Engineer: A phenylalanine sits in a loop of our target, between a greasy helix and a set of strands. The protein is a DUF1573 domain-containing protein from Winogradskyella sp.

The target sequence: MINGISSIMTSTNLLKRILRINIYIFSILYAITSCNSIDKYVSTIKINKDINLGIININDTVEKTLFIKNMSSVKLKINSIASSCECTLISFDNSLIKKNDSAYIRFQYIPESRGKFTKQIIIDANTKDPFTSINLTGEVY

The starting three-helix minibinder: SYYDDALRKYEDLMEKNGDTALTMEMVRNKFLMNKEMLLDIVENGSPAQRRIAEELLVINQKALDEIDEYLEKARQ

Analyst: Every structure and outcome here is computed, with the effects judged at the modelled interface rather than measured.

Engineer: Which way would Phe31Leu/Asn34Tyr, in the binder's second helix, move binding?

Analyst: Upward, as predicted, making this the current lead. Leu31 keeps target Asn22 but releases Ile18 and Ile21. Tyr34 gives up a hydrogen bond to target Asn22, yet lies against it, Ile25, Leu29 and now Phe26. A ring plausibly suits that greasy patch, though neither swap is isolated.

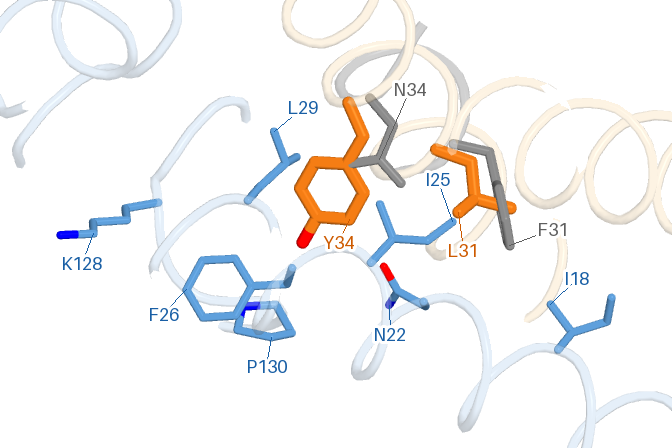
Phe31Leu/Asn34Tyr near target Asn22, Ile25, Phe26 and Leu29, with old side chains gray, new ones orange and target residues blue. In every panel, a dashed line is a polar contact in that particular model; a bond that most other predictions lack is treated as absent in the text.

Engineer: What's the binding outcome of adding Thr23Ile/Glu66Trp?

Analyst: A predicted improvement, and both carry forward. In the second helix, Ile23 meets target Leu15 as threonine did. In the third, Trp66 trades a salt bridge with target Arg17 for packing against Arg17, Ile18 and Ile21. Extra nonpolar burial from either swap may be responsible.

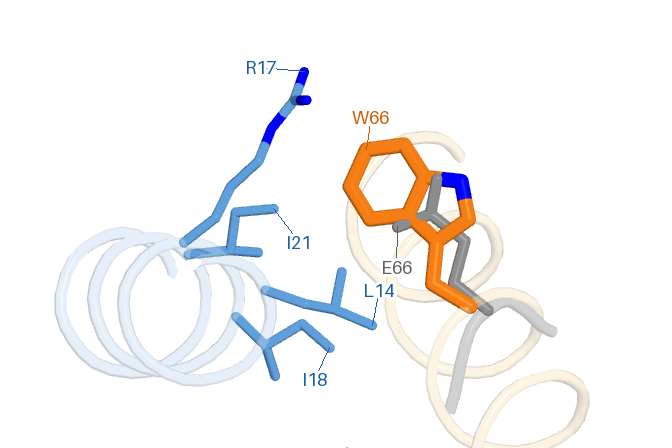
Glu66Trp beside target Leu14, Arg17, Ile18 and Ile21.

Engineer: Is Val27Tyr/Lys30Phe deleterious to binding?

Analyst: Yes, severely so in the prediction. Tyr27 leaves target Asn22 and reaches Leu15, Leu19 and Phe131. Binder Lys30 hydrogen-bonds to the target backbone at Ala125, Thr127 and Asp129, whereas Phe30 merely rests against that loop. Losing those bonds is a likely contributor.

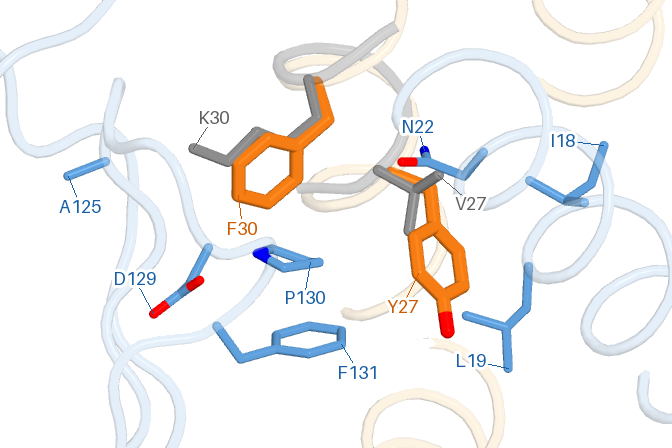
Val27Tyr/Lys30Phe among target Ile18, Leu19, Ala125, Asp129 and Phe131.

Engineer: With Met33Leu, does the binder become less sticky?

Analyst: No, it is predicted to become stickier, and this mutant is now the current lead. Midway along the second helix, Leu33 retains methionine's contacts with target Val42 and Asn126 and adds Tyr41. The branched, less flexible side chain may fill that space better.

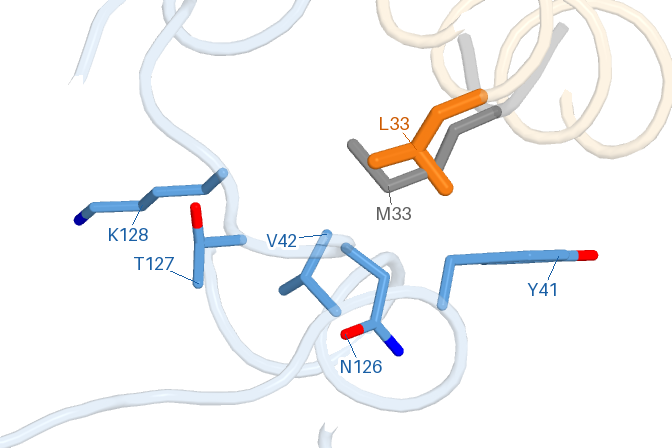
Met33Leu beside target Tyr41, Val42 and Asn126.

Engineer: How does Asp19Glu alter recognition of the target?

Analyst: Predicted recognition is essentially unchanged, so the current lead stands. At the start of the second helix, aspartate only grazes target Ser83, and glutamate brushes Ala82 as well. Keeping the charge at such a peripheral spot probably changes little.

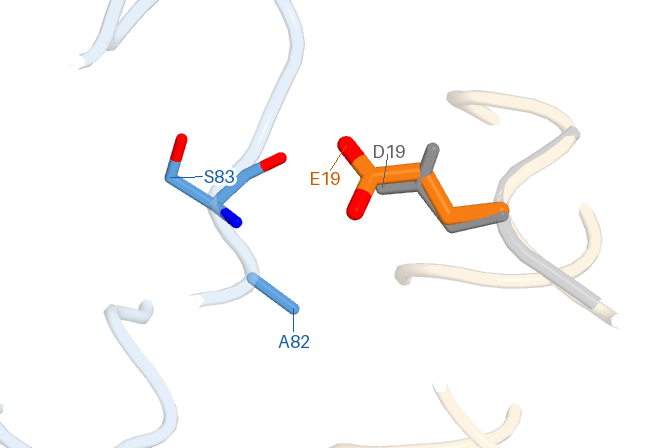
Asp19Glu near target Ala82 and Ser83.

Engineer: Where would Met26Phe/Asn29Thr take binding?

Analyst: Sharply downward, in the model. Binder Met26 stretches across target Ser80, Ile81, Ala82, Ile122 and Asp124. Phe26 abandons the Ser80 to Ala82 strand and meets Phe131 instead. Thr29 preserves asparagine's hydrogen bond to target Asp124, so I suspect the rigid ring, without being able to separate the swaps.

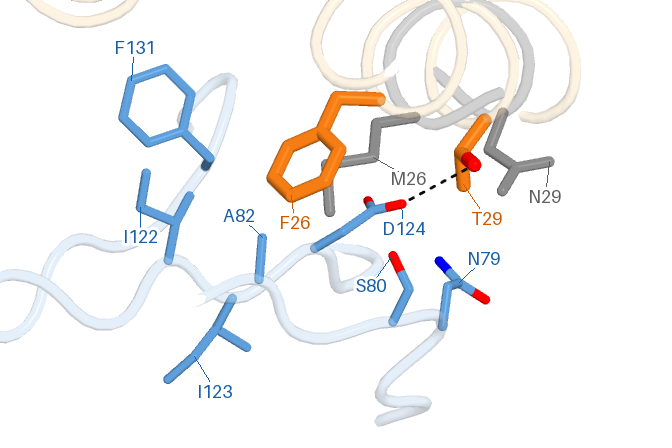
Met26Phe/Asn29Thr by target Asn79, Ser80, Ala82, Ile122, Asp124 and Phe131.

Engineer: What comes of Lys30Leu/Glu36Ala?

Analyst: A large reduction in predicted binding. Leu30 touches target Pro130 and Phe131 but cannot supply lysine's hydrogen bonds to the loop. Ala36 nearly loses glutamate's contact with target Tyr41. Both mutants lacking Lys30 fare badly, suggesting its amine matters, although each carries another swap.

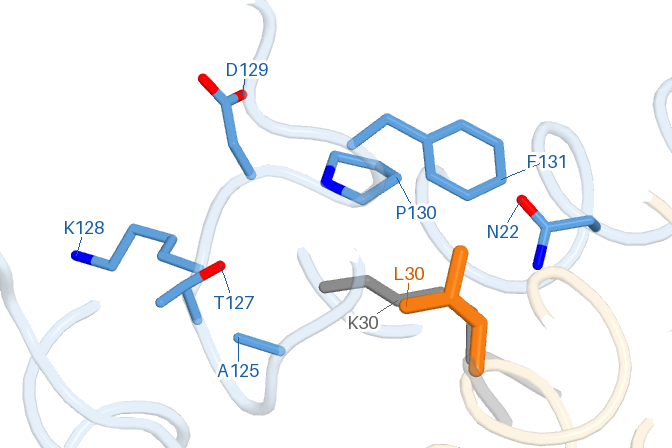
Lys30Leu at the target loop spanning Ala125 to Phe131.

Engineer: Does Ala6Val/Met37Tyr harm binding?

Analyst: Yes, it is modelled as harmful. Val6, in the first helix, touches target Phe131 as alanine does. Tyr37 gains hydrogen bonds to target Thr33, Ser37 and Ile38 but drops methionine's contact with Val42. Binder Asp40 also loses its salt bridge to target Lys40. Perhaps the ring unsettles its neighbours more than its bonds repay.

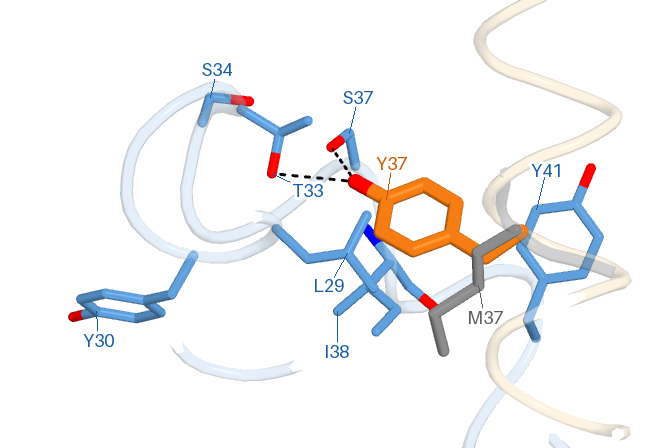
Met37Tyr among target Leu29, Thr33, Ser37, Ile38 and Tyr41.

Engineer: Would Tyr34Glu leave the binder less sticky?

Analyst: Yes, less sticky by prediction. Binder Tyr34 covers target Asn22, Ile25, Phe26 and Leu29 and hydrogen-bonds to the Lys128 backbone. Glutamate trades that bond for one to the Phe26 backbone and stops packing with that residue. Burying a charge in these oily surroundings is probably costly.

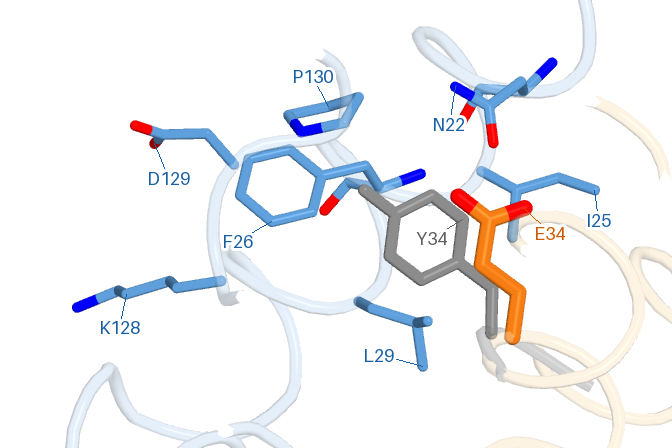
Tyr34Glu near target Asn22, Ile25, Phe26, Leu29 and Lys128.

Engineer: What does Lys9Gln/Tyr10Lys, in the first helix, do to recognition?

Analyst: Computed recognition worsens. Gln9 loses lysine's hydrogen bond to target Ser133 and its contact with Phe131. Lys10 keeps target Ile122 and Phe131 but misses Leu15 and Leu19, which tyrosine reaches. Either loss could loosen this helix.

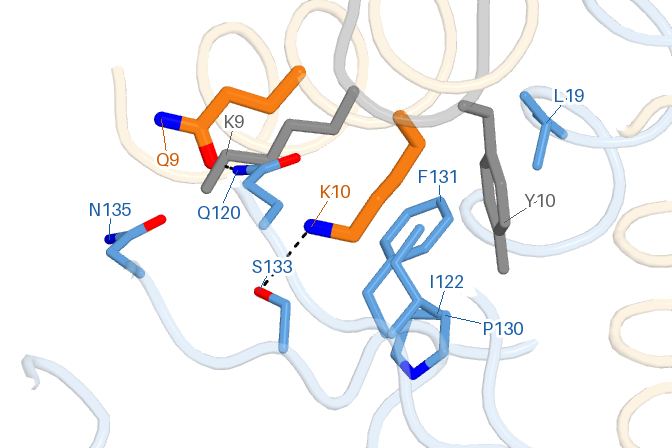
Lys9Gln/Tyr10Lys by target Leu19, Gln120, Ile122, Phe131 and Ser133.

Engineer: In what direction, if any, would Tyr34Trp move binding?

Analyst: Predicted binding stays put, and Tyr34 remains. Tryptophan still covers target Ile25, Phe26 and Leu29, adds Pro130, and hydrogen-bonds to Asn22 rather than Lys128. Alongside the glutamate result, this suggests that aromatic coverage counts for more than a particular hydrogen bond.

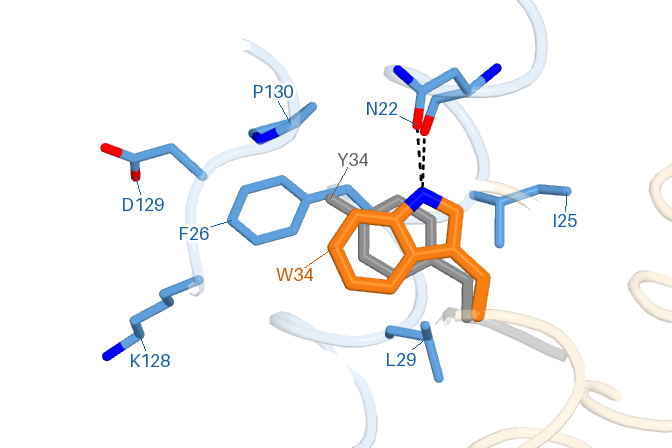
Tyr34Trp among target Asn22, Ile25, Phe26, Leu29 and Pro130.

Engineer: What's the outcome of Leu31Val/Ala63Met?

Analyst: A steep fall in predicted binding. The shorter Val31 scarcely reaches target Asn22, which leucine sits against. In the third helix, Met63 extends beyond alanine's partner, target Ile21, to Ile18 and Asn22. Lost packing, crowding or both could be responsible.

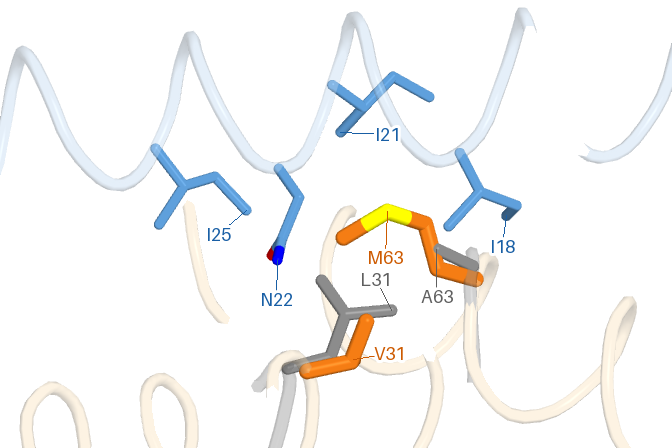
Leu31Val/Ala63Met beside target Ile18, Ile21 and Asn22.

Engineer: Is Leu22Ile/Leu56Val deleterious?

Analyst: Yes, the model finds it so. Ile22, in the second helix, only skims target Ala82, where leucine makes firm contact. Val56, in the third, keeps target Ile28 but exchanges Tyr24 for Ile25. Both newcomers branch near the backbone, which helices generally tolerate less well.

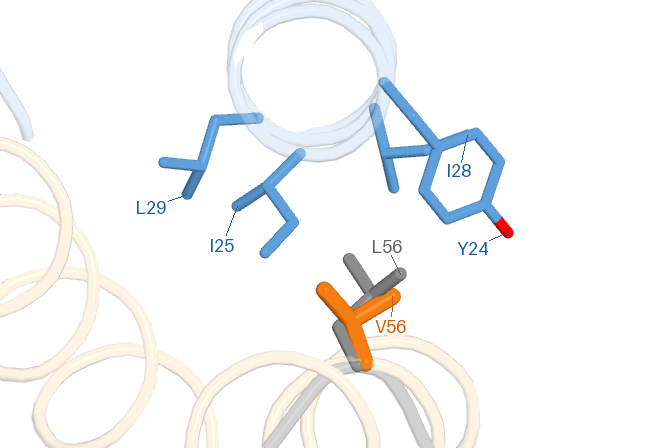
Leu56Val near target Tyr24, Ile25 and Ile28.

Engineer: Does stickiness drop with Leu22Ile/Tyr70His?

Analyst: Yes, predicted stickiness drops. Here Ile22 contacts target Ser80 and Ala82. Near the binder's end, His70 keeps tyrosine's partners, target Ser11 and Leu14, and adds a hydrogen bond to Ser11. These contacts don't explain the decline. Ile22 is common to both mutants but never appears alone.

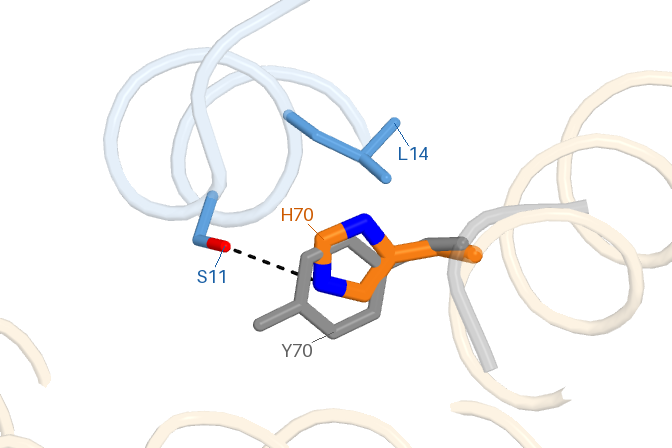
Tyr70His beside target Ser11 and Leu14.

Engineer: How does Val27Tyr by itself alter recognition?

Analyst: Predicted recognition worsens. Valine sits against target Ile18 and Asn22. Tyrosine leaves Asn22 for Leu19 and Phe131, while binder Tyr2 loses its hold on target Pro130 and Phe131, so the ring may displace a useful neighbour. The drop is milder than with Val27Tyr/Lys30Phe, implying that replacing Lys30 adds its own cost.

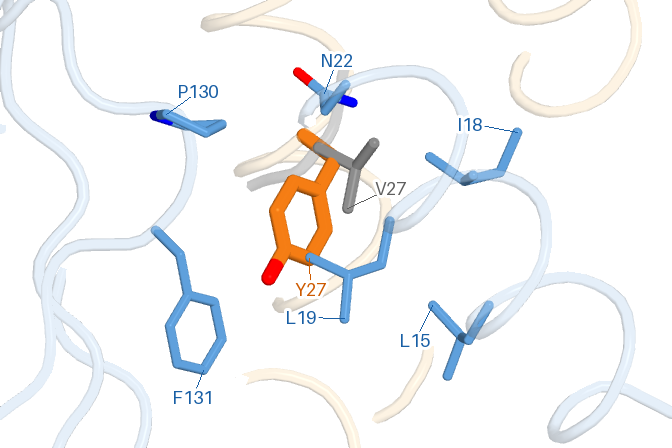
Val27Tyr among target Ile18, Leu19, Asn22, Pro130 and Phe131.

Engineer: Which way does Ala6Met/Glu25Trp shift binding?

Analyst: Downward, by computation. Met6 adds target Ile23 to alanine's contact with Phe131, but binder Tyr2 again parts from Phe131, possibly through crowding. In the second helix, Glu25 hardly meets target Asp124 and Trp25 hardly meets Ser80, so that ring finds little to cover.

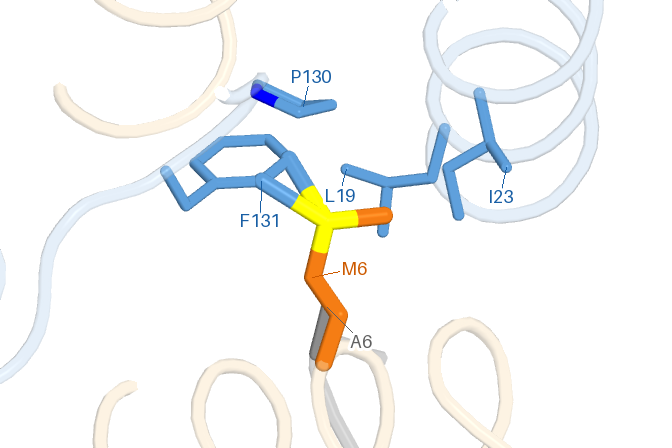
Ala6Met near target Leu19, Ile23 and Phe131.

Engineer: What results from Tyr10Phe/Ala63Phe?

Analyst: A major reduction in predicted binding. Phe10 keeps target Leu15, Leu19 and Phe131 but loses Ile122. Phe63 adds target Ile18 to Ile21. Both mutants that enlarge Ala63 fall heavily, hinting at limited room, though neither isolates that swap.

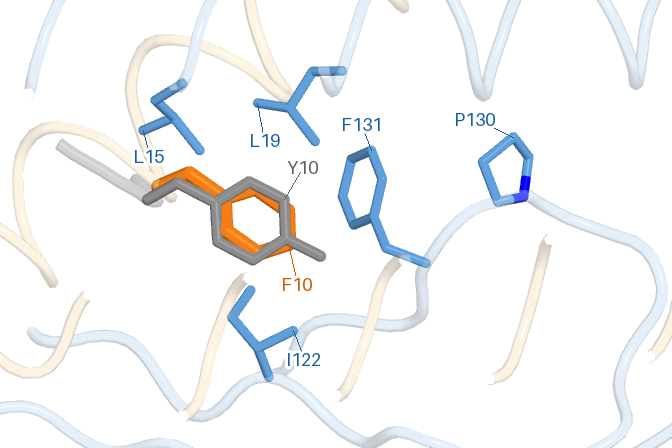
Tyr10Phe among target Leu15, Leu19, Ile122 and Phe131.

Engineer: Which design comes out best overall?

Analyst: The one carrying Thr23Ile/Phe31Leu/Met33Leu/Asn34Tyr/Glu66Trp. It is predicted to bind far better than the start, with a confidently modelled interface.

Its sequence: SYYDDALRKYEDLMEKNGDTALIMEMVRNKLLLYKEMLLDIVENGSPAQRRIAEELLVINQKALDWIDEYLEKARQ

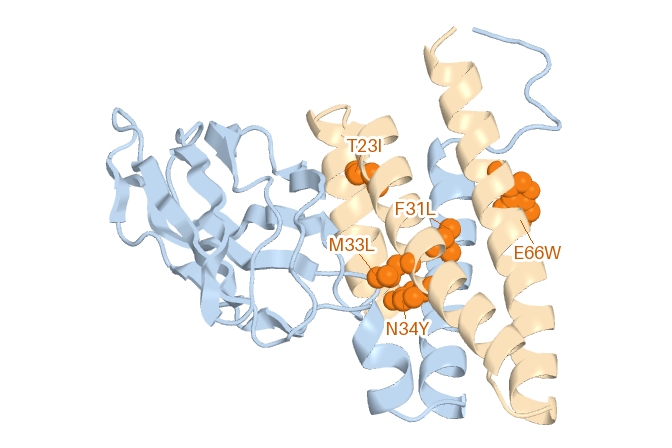
The final complex, with the target pale blue, the binder pale orange and side chains that differ from the start as orange spheres.

Engineer: So what does this target want from a binder?

Analyst: The predictions favor fitted nonpolar coverage of its greasy helix. That means tyrosine or tryptophan at binder position 34, over target Ile25, Phe26 and Leu29, with Leu33 nearby against target Tyr41 and Val42. Binder Leu31, Ile23 and Trp66 belong to improved pairs, though their separate worth is unknown.

They also favor keeping binder Lys30 for hydrogen bonds to the target loop and, on evidence from paired swaps, flexible Met26 across the strands, Met37 by target Tyr41, and Lys9 and Tyr10 around target Phe131.

They argue against glutamate at binder position 34 and tyrosine in place of Val27. More tentatively, they disfavor enlarging binder Ala6 or Ala63 and replacing Leu22 with isoleucine. Extra bulk or a new hydrogen bond is no guarantee of better predicted binding, especially when neighbouring contacts are lost.